A nanobody against an excisionase family protein from Nocardia

A tyrosine stands among leucines on the first helix of our target, an excisionase family DNA-binding protein from Nocardia. Aspartates lie on either side of this greasy stretch, and a later helix and loop complete the site. The structures we will discuss are computed, and so are the outcomes, judged at each modelled interface without any measurement.

The target sequence is: MNDKQLYEVLLRLDAAPTISVDDFALLVGIGRSTAYAAIAAGEVPSVRVGRRVRVPSAWVQSQLHRDGRQSDSQSVDRS

The starting nanobody is: QVKLQESGGGLVQPGESLTLSCAVSVRVSDLRVSGWYRQAPGKQREMVASIFRNGITLYLDSVKGRFTVSRDNTKNTVKLQMNSLKPEDTAIYYCNAVVRRRGVNYEYWGQGTQVTVSS

Backbone model:
């Protein structure tokens, strides 16, 4: 179940210019409320698409590959 | 039409290793995701290992630490190194890949290669 969710999030990350806050939260292994708080604090960039808040995929990709390697985030590790 | 051809299956003893290879008819760098699924008799097919375009990998919990998925851009293959094989790893292993063509994602499967680990 968790592996299937991560698989689909990673496909969306590759395909789309933005991802949902829920997808971002799952990918980095934090709760939804924590992700929204980080956005409100300006720690995570966001864009508004209609009434929805989204996270730029390019930024997420840069965080996952900061040193040219896969990060230690639980959301990108095996499940 | 993307073609995937597996090789490297066989019969091995517990604790031994096998390397599976999947020859791909398009550039492996064009695959959004590729990897390996397996299906044992009477069971549902399950994802074993996947490697995404950005290099991130996912593994089934029971194979983590024993199996490694990789891409070889020079040989244009997707590989699965399987170490410390156990009888419960016995299955048909399928290569799988997703590509995008004209805005649509297409999923492709190989024909499968048998891996048997004696009990």
């Amino acid at each position: 179940m968790n592996d299937k969710q991560l698989y689909e999030v990673l496909l969306r990350l590759d395909a789309a210019p933005t991802i949902s806050v829920d997808d971002f939260a799952l990918l980095v292994g934090i709760g939804r409320s924590t992700a929204y708080a980080a956005i409100a604090a300006g720690e995570v960039p966001s864009v508004r698409v209609g009434r929805r808040v989204r996270v730029p995929s390019a930024w997420v990709q840069s965080q996952l590959h900061r040193d040219g390697r896969q990060s230690d985030s639980q959301s990108v590790d095996r499940s | 039409q993307v073609k995937l051809q597996e090789s490297g299956g066989g019969l091995v003893q517990p604790g031994e290793s096998l390397t599976l290879s999947c020859a791909v008819s398009v550039r492996v760098s064009d695959l959004r995701v590729s990897g390996w699924y397996r299906q044992a008799p009477g069971k549902q097919r399950e994802m074993v290992a996947s490697i995404f375009r950005n290099g991130i990998t996912l593994y089934l919990d029971s194979v983590k630490g024993r199996f490694t998925v990789s891409r070889d851009n020079t040989k244009n293959t997707v590989k699965l190194q399987m170490n410390s094989l156990k009888p419960e790893d016995t299955a048909i292993y399928y290569c799988n890949a997703v590509v995008r063509r004209r805005g649509v994602n297409y999923e492709y499967w190989g024909q499968g290669t048998q891996v048997t680990v004696s009990s």

Numbering runs sequentially along each chain, without an antibody scheme. That tyrosine is the target's Tyr7. The binder's Phe52, in CDR2, rests against it and the target's Leu10 and Leu11. Every change is made in the binder, and each variant is compared with the current lead, initially the starting design.

We begin with Val33Tyr in CDR1 and Thr57Val in CDR2. Val33 rests on the target's Tyr7, while Thr57 has no lasting contact. Predicted binding is far weaker, and the variant cannot be placed reliably. A second ring may not fit beside Tyr7, although either change could be responsible.

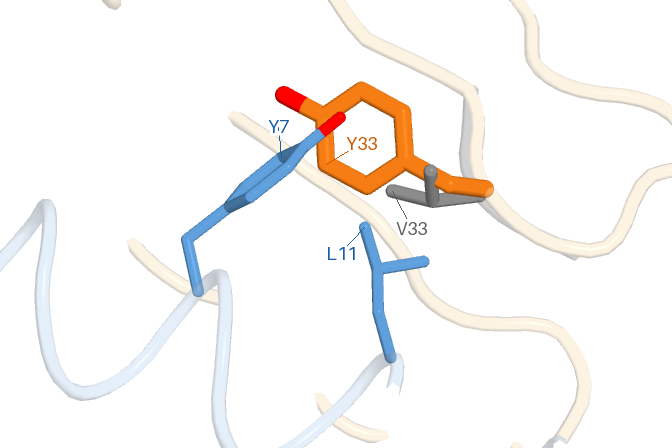
Val33Tyr near the target's Tyr7 and Leu11, overlaid on the earlier pose, with the old side chain gray, the new one orange and target residues blue. Only one of the repeated predictions is pictured each time, with dashes for its possible hydrogen bonds; some don't hold up in repeat predictions, and the text doesn't count them.

Next come Arg53Tyr and Asn54Tyr in CDR2, with Val98Thr in CDR3. Arg53 forms a salt bridge with the target's Asp14, Asn54 hydrogen-bonds to its Gln61 and His65, and Val98 grazes Tyr7. This variant is predicted to bind much worse, with no dependable pose. Tyrosine cannot supply arginine's charge or asparagine's compact amide, so the polar edge of the interface may be disrupted.

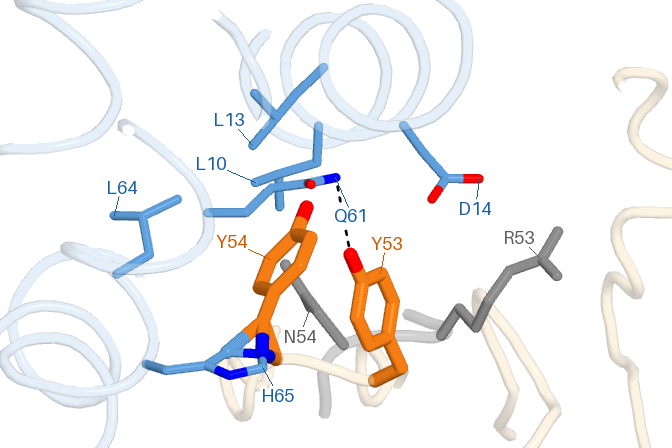
Arg53Tyr and Asn54Tyr with the target's Asp14, Gln61 and His65.

Now take Arg53Trp with Leu58Ile. Arg53 pairs with the target's Asp14, and Leu58, also in CDR2, covers its Leu6, Tyr7 and Leu10. Predicted binding is essentially unchanged, and the lead stays. The pose shifts: Trp53 lies against the target's Leu13, Asp14 and Gln61, while Ile58 trades Leu10 for Asp3. The binder's Arg32 loses its hydrogen bond to the Asp14 backbone. Packing by the broad ring may offset the missing salt bridge.

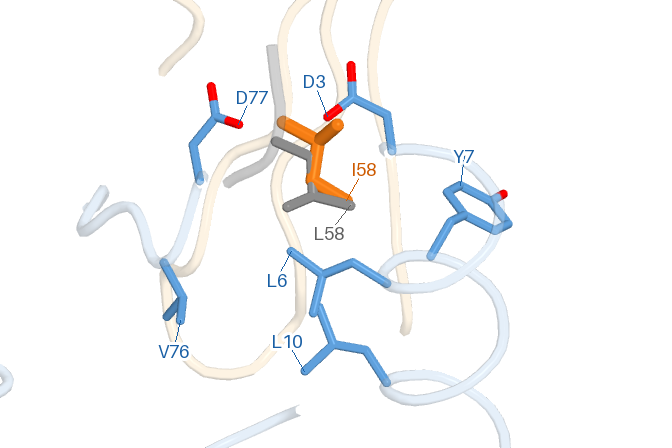
Leu58Ile with the target's Asp3, Leu6, Tyr7 and Leu10.

The next variant combines Ile56Tyr, Leu58Ile and Tyr106Lys. In CDR2, Ile56 touches the target's Leu10 and Leu64, and Leu58 its Leu6, Tyr7 and Leu10; Tyr106 in CDR3 has no regular contact. The modelled interaction gets stronger, and all three changes enter the current lead. Tyr56 reaches the target's Leu6, Leu10 and Arg69, Ile58 adds Asp3 to leucine's contacts, and Lys106 stays clear. Wider coverage of the hydrophobic patch plausibly outweighs some lost contact with Asp14, though we cannot credit one change.

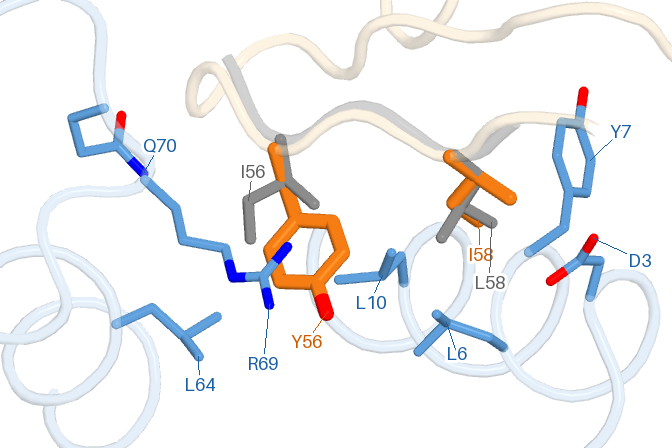
Ile56Tyr and Leu58Ile with the target's Asp3, Leu6, Tyr7, Leu10, Leu64 and Arg69.

Consider Thr57Ile with Ile58Val. Thr57 has no stable partner, whereas Ile58 spans the target's Asp3, Leu6, Tyr7 and Leu10. Here predicted binding is much weaker. Ile57 finds no partner either, and Val58 keeps only Asp3 and Leu6. Valine is one carbon shorter, and losing Tyr7 and Leu10 probably costs more than Arg32 recovers by bonding to the Asp14 backbone again.

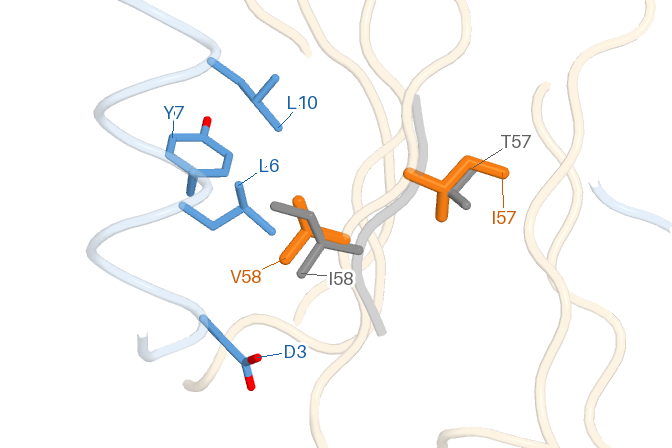
Thr57Ile and Ile58Val with the target's Asp3, Leu6, Tyr7 and Leu10.

We turn to Val33Leu, with Asn105Asp in CDR3. In the current lead, Val33 sits against the target's Tyr7 and Leu11, and Asn105 brushes Leu11. The modelled interaction gets far weaker, and no convincing pose emerges. Leucine preserves the greasy character, so its extra length may be the trouble, but a new charge near Leu11 could also hurt.

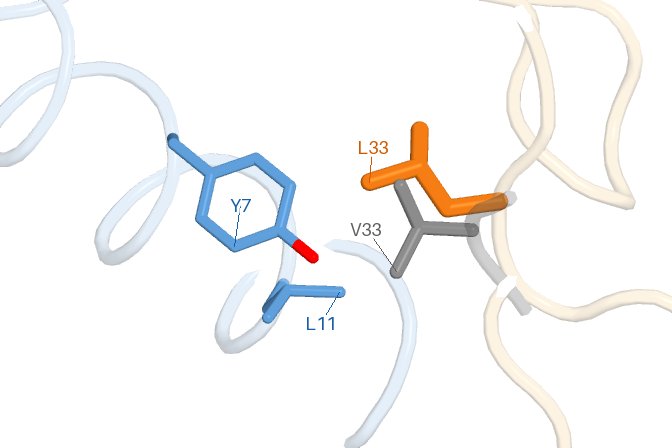
Val33Leu with the target's Tyr7 and Leu11.

Arg32His in CDR1 comes with Arg100Trp in CDR3. Arg32 makes a salt bridge to the target's Asp14, and Arg100 only skims its Ala15. The result is predicted to bind far worse, and its placement is uncertain. Two positive charges disappear near an acidic residue, and two rings arrive; either charge or shape might matter.

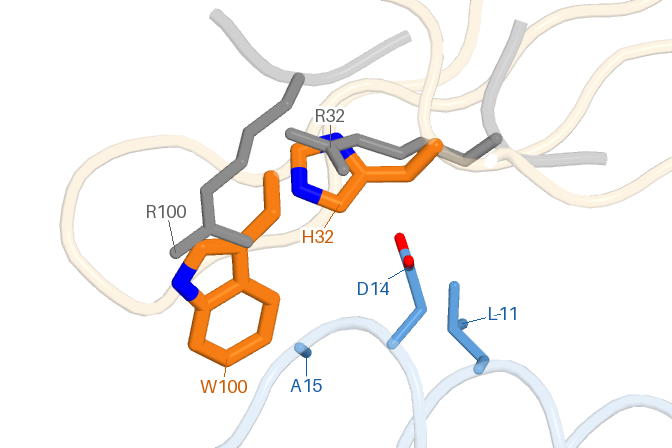
Arg32His and Arg100Trp with the target's Leu11, Asp14 and Ala15.

Val33Tyr returns, this time with Ile58Lys. Both original residues touch the target's Tyr7, with Val33 also meeting Leu11 and Ile58 covering Asp3, Leu6 and Leu10. Predicted binding weakens sharply, leaving no trustworthy pose. Lysine might pair with Asp3, but it would bring a charge onto a mostly oily surface, and Tyr33 remains a suspect too.

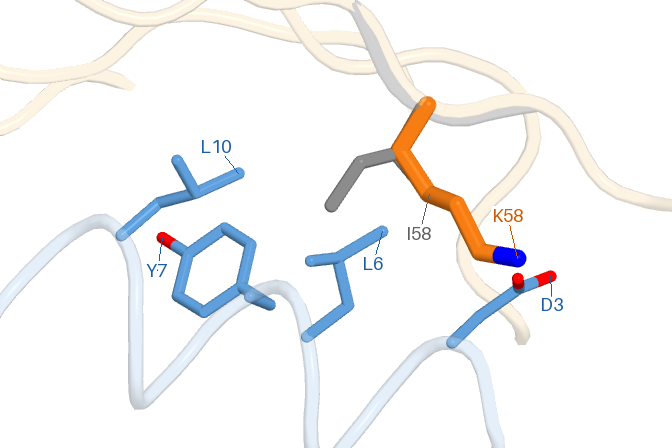
Ile58Lys near the target's Asp3, Leu6, Tyr7 and Leu10, overlaid on the earlier pose.

Next are Asp30Ser in CDR1 and Tyr59His in CDR2. Asp30 has no consistent contact, and Tyr59 just reaches the target's Asp3. This variant is predicted to bind better and becomes the current lead. Ser30 still has no partner and His59 remains marginal, but the binder's Arg32 gains a hydrogen bond to the target's Leu11 backbone. Removing a negative charge may suit this acidic helix; the changed residues' own contacts do not explain the gain.

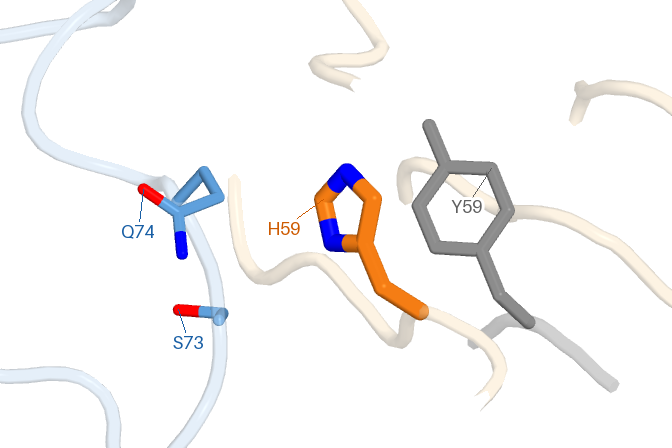
Tyr59His with the target's Ser73 and Gln74.

Now we have Arg32Ser, with Gly55Asp in CDR2. Arg32 bonds to the target's Leu11 backbone, leans on Leu11 and Ala15, and pairs with Asp14. Gly55 lightly touches the target's Gln70. Predicted binding is stronger, so both changes are carried forward. Ser32 hydrogen-bonds to Asp14, Asp55 has no lasting contact, and the binder's Arg100 settles against Ala15. Perhaps serine satisfies the aspartate while leaving room for Arg100, although Asp55 could contribute indirectly.

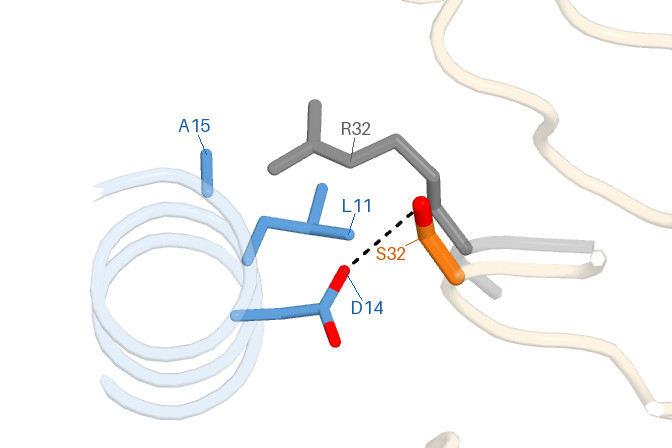
Arg32Ser with the target's Leu11, Asp14 and Ala15.

Arg53Lys is then paired with Tyr56Arg. Arg53 holds its salt bridge to the target's Asp14, and Tyr56 now lies against Leu10, Leu64 and Asp72. The modelled interaction gets much weaker. Lys53 hardly reaches Asp14, while Arg56 keeps both leucines and bonds to the Leu64 backbone but loses Asp72. Positive charge alone seems insufficient at position 53, where lysine lacks arginine's reach and flat end group. Losing the ring at 56 may add to the cost.

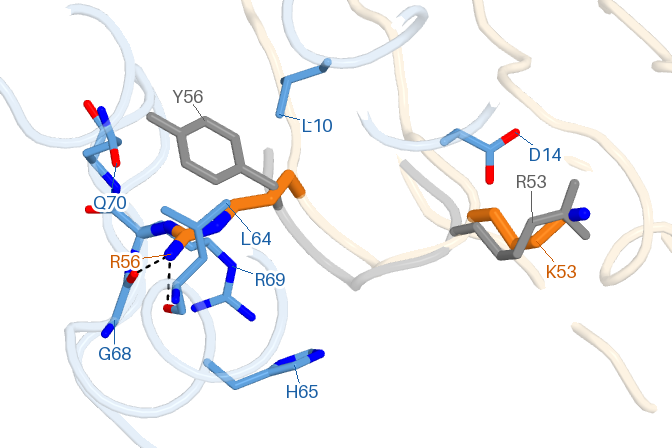
Arg53Lys and Tyr56Arg with the target's Leu10, Asp14 and Leu64.

What about Ser32Lys with Tyr56Ile? Ser32 hydrogen-bonds to the target's Asp14, and Tyr56 covers its Leu10, Leu64 and Asp72. Predicted binding is far weaker, without a settled pose. Isoleucine at 56 was workable in the starting design, which casts suspicion on Lys32. Yet the long, positive arginine was workable at 32, so size or charge alone is no explanation.

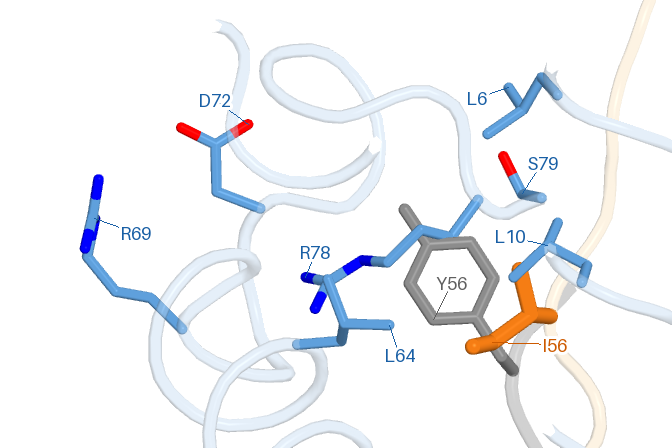
Tyr56Ile with the target's Leu10, Leu64 and Asp72.

Another variant joins Arg53Tyr to Tyr56Leu, replacing the salt bridge to the target's Asp14 and the ring against its Leu10, Leu64 and Asp72. It is predicted to bind much worse, and its position on the target is unresolved. Giving up an ion pair and a broad packing surface together may leave CDR2 too little to hold.

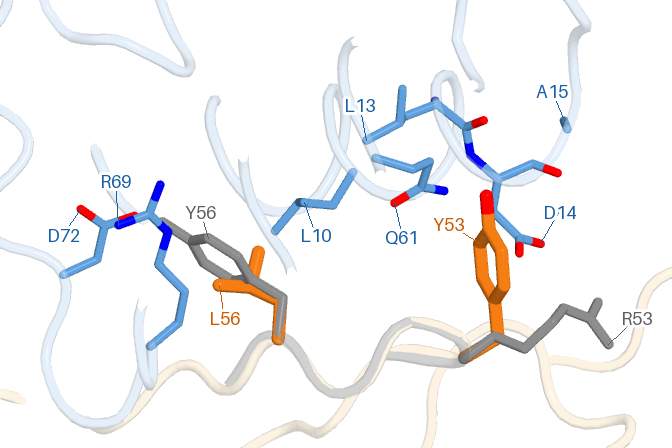
Arg53Tyr and Tyr56Leu near the target's Leu10, Asp14 and Asp72, overlaid on the earlier pose.

We move to Arg53Phe and Asn54Asp, with Asn96Tyr in CDR3. Arg53 pairs with the target's Asp14, Asn54 bonds to its Gln61, and Asn96 grazes Tyr7. The modelled interaction gets far weaker, with no credible arrangement. The loop loses a positive charge and gains a negative one, which may repel Asp14, while Tyr96 could crowd Tyr7.

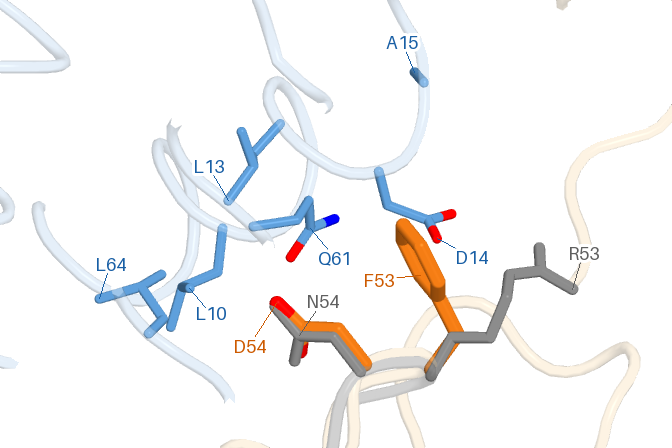
Arg53Phe and Asn54Asp near the target's Asp14 and Gln61, overlaid on the earlier pose.

Take Tyr56Glu with Ile58Phe. The original residues share the target's Leu10, with Tyr56 extending to Leu64 and Asp72, and Ile58 to Asp3, Leu6 and Tyr7. Predicted binding falls steeply, and the pose is unreliable. Glutamate would put a negative charge among leucines and near an aspartate, and phenylalanine may be too bulky for isoleucine's place.

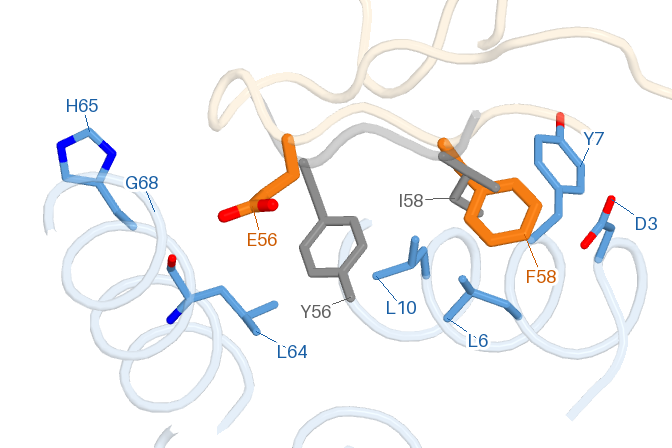
Tyr56Glu and Ile58Phe with the target's Leu6, Tyr7, Leu10 and Leu64.

In CDR1, Ser32Lys now accompanies Val33Phe. Ser32 bonds to the target's Asp14, and Val33 nestles against its Tyr7 and Leu11. This pair is predicted to bind far worse, with no clear pose. Every larger residue tried at 33 has come with this outcome, suggesting a tight space, though always alongside another change.

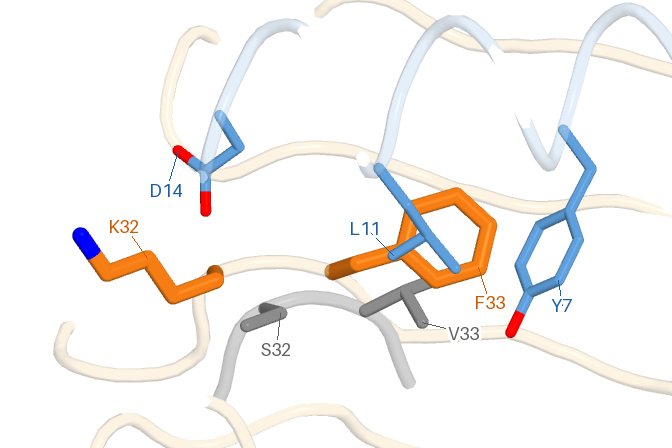
Ser32Lys and Val33Phe with the target's Tyr7, Leu11 and Asp14.

Then comes Ser50Phe with Arg53Tyr, both in CDR2. Ser50 sits against the target's Tyr7, and Arg53 pairs with its Asp14. Predicted binding is much weaker, and the variant cannot be positioned with any certainty. A ring at 50 may collide with Tyr7 just as the salt bridge is lost. Bulk alone is unlikely to explain trouble at 53, since tryptophan was accommodated earlier.

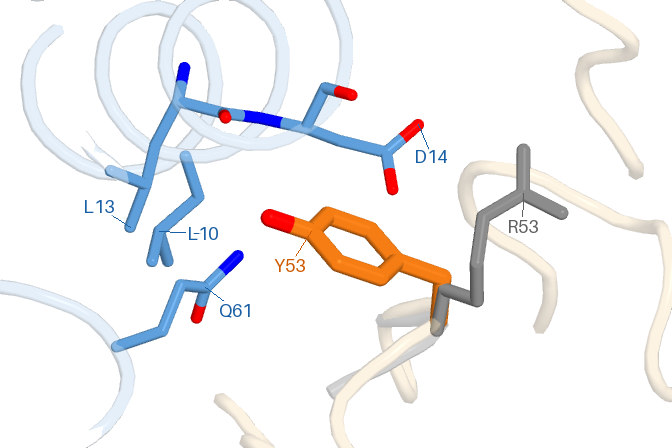
Arg53Tyr near the target's Leu13, Asp14 and Gln61, overlaid on the earlier pose.

The best design overall carries Asp30Ser, Arg32Ser, Gly55Asp, Ile56Tyr, Leu58Ile, Tyr59His and Tyr106Lys. It is predicted to bind far better than the start, and its interface is modelled with confidence.

Its sequence is: QVKLQESGGGLVQPGESLTLSCAVSVRVSSLSVSGWYRQAPGKQREMVASIFRNDYTIHLDSVKGRFTVSRDNTKNTVKLQMNSLKPEDTAIYYCNAVVRRRGVNKEYWGQGTQVTVSS

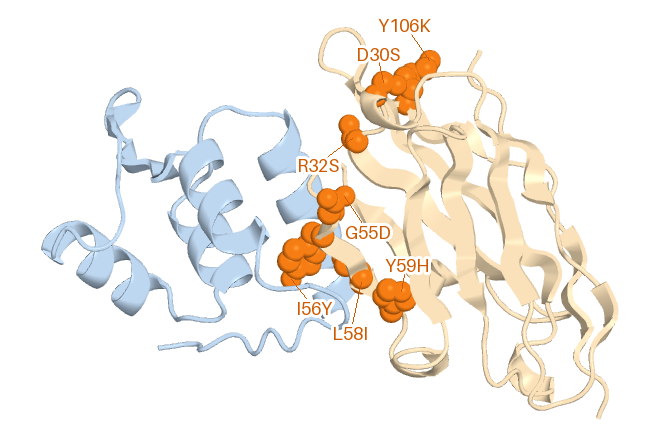
The whole final complex, with the target pale blue, the binder pale orange and side chains that differ from the start as orange spheres.

So what does this target want? The predictions favor a close hydrophobic fit around its Tyr7, Leu10 and Leu11. The binder's Phe52, never varied, covers that patch, while compact Val33 and Ser50 and the framework's Met47 surround Tyr7. Position 58 suits a mid-sized aliphatic residue such as isoleucine, and position 56 a tyrosine reaching toward the target's Leu64 and Asp72.

At the rim, they favor the binder's Ser32 and Arg53 meeting the target's Asp14, Asn54 donating or accepting a hydrogen bond at Gln61, and Arg100 resting on Ala15. The binder's Asp61 remains near the target's Asp3, a possible repulsion left untested. Because changes came in groups, the cautions are inferences: avoid extra bulk at 33 and 50, a shorter, aromatic or charged residue at 58, charge at 56, lysine at 32, and lysine, tyrosine or phenylalanine at 53.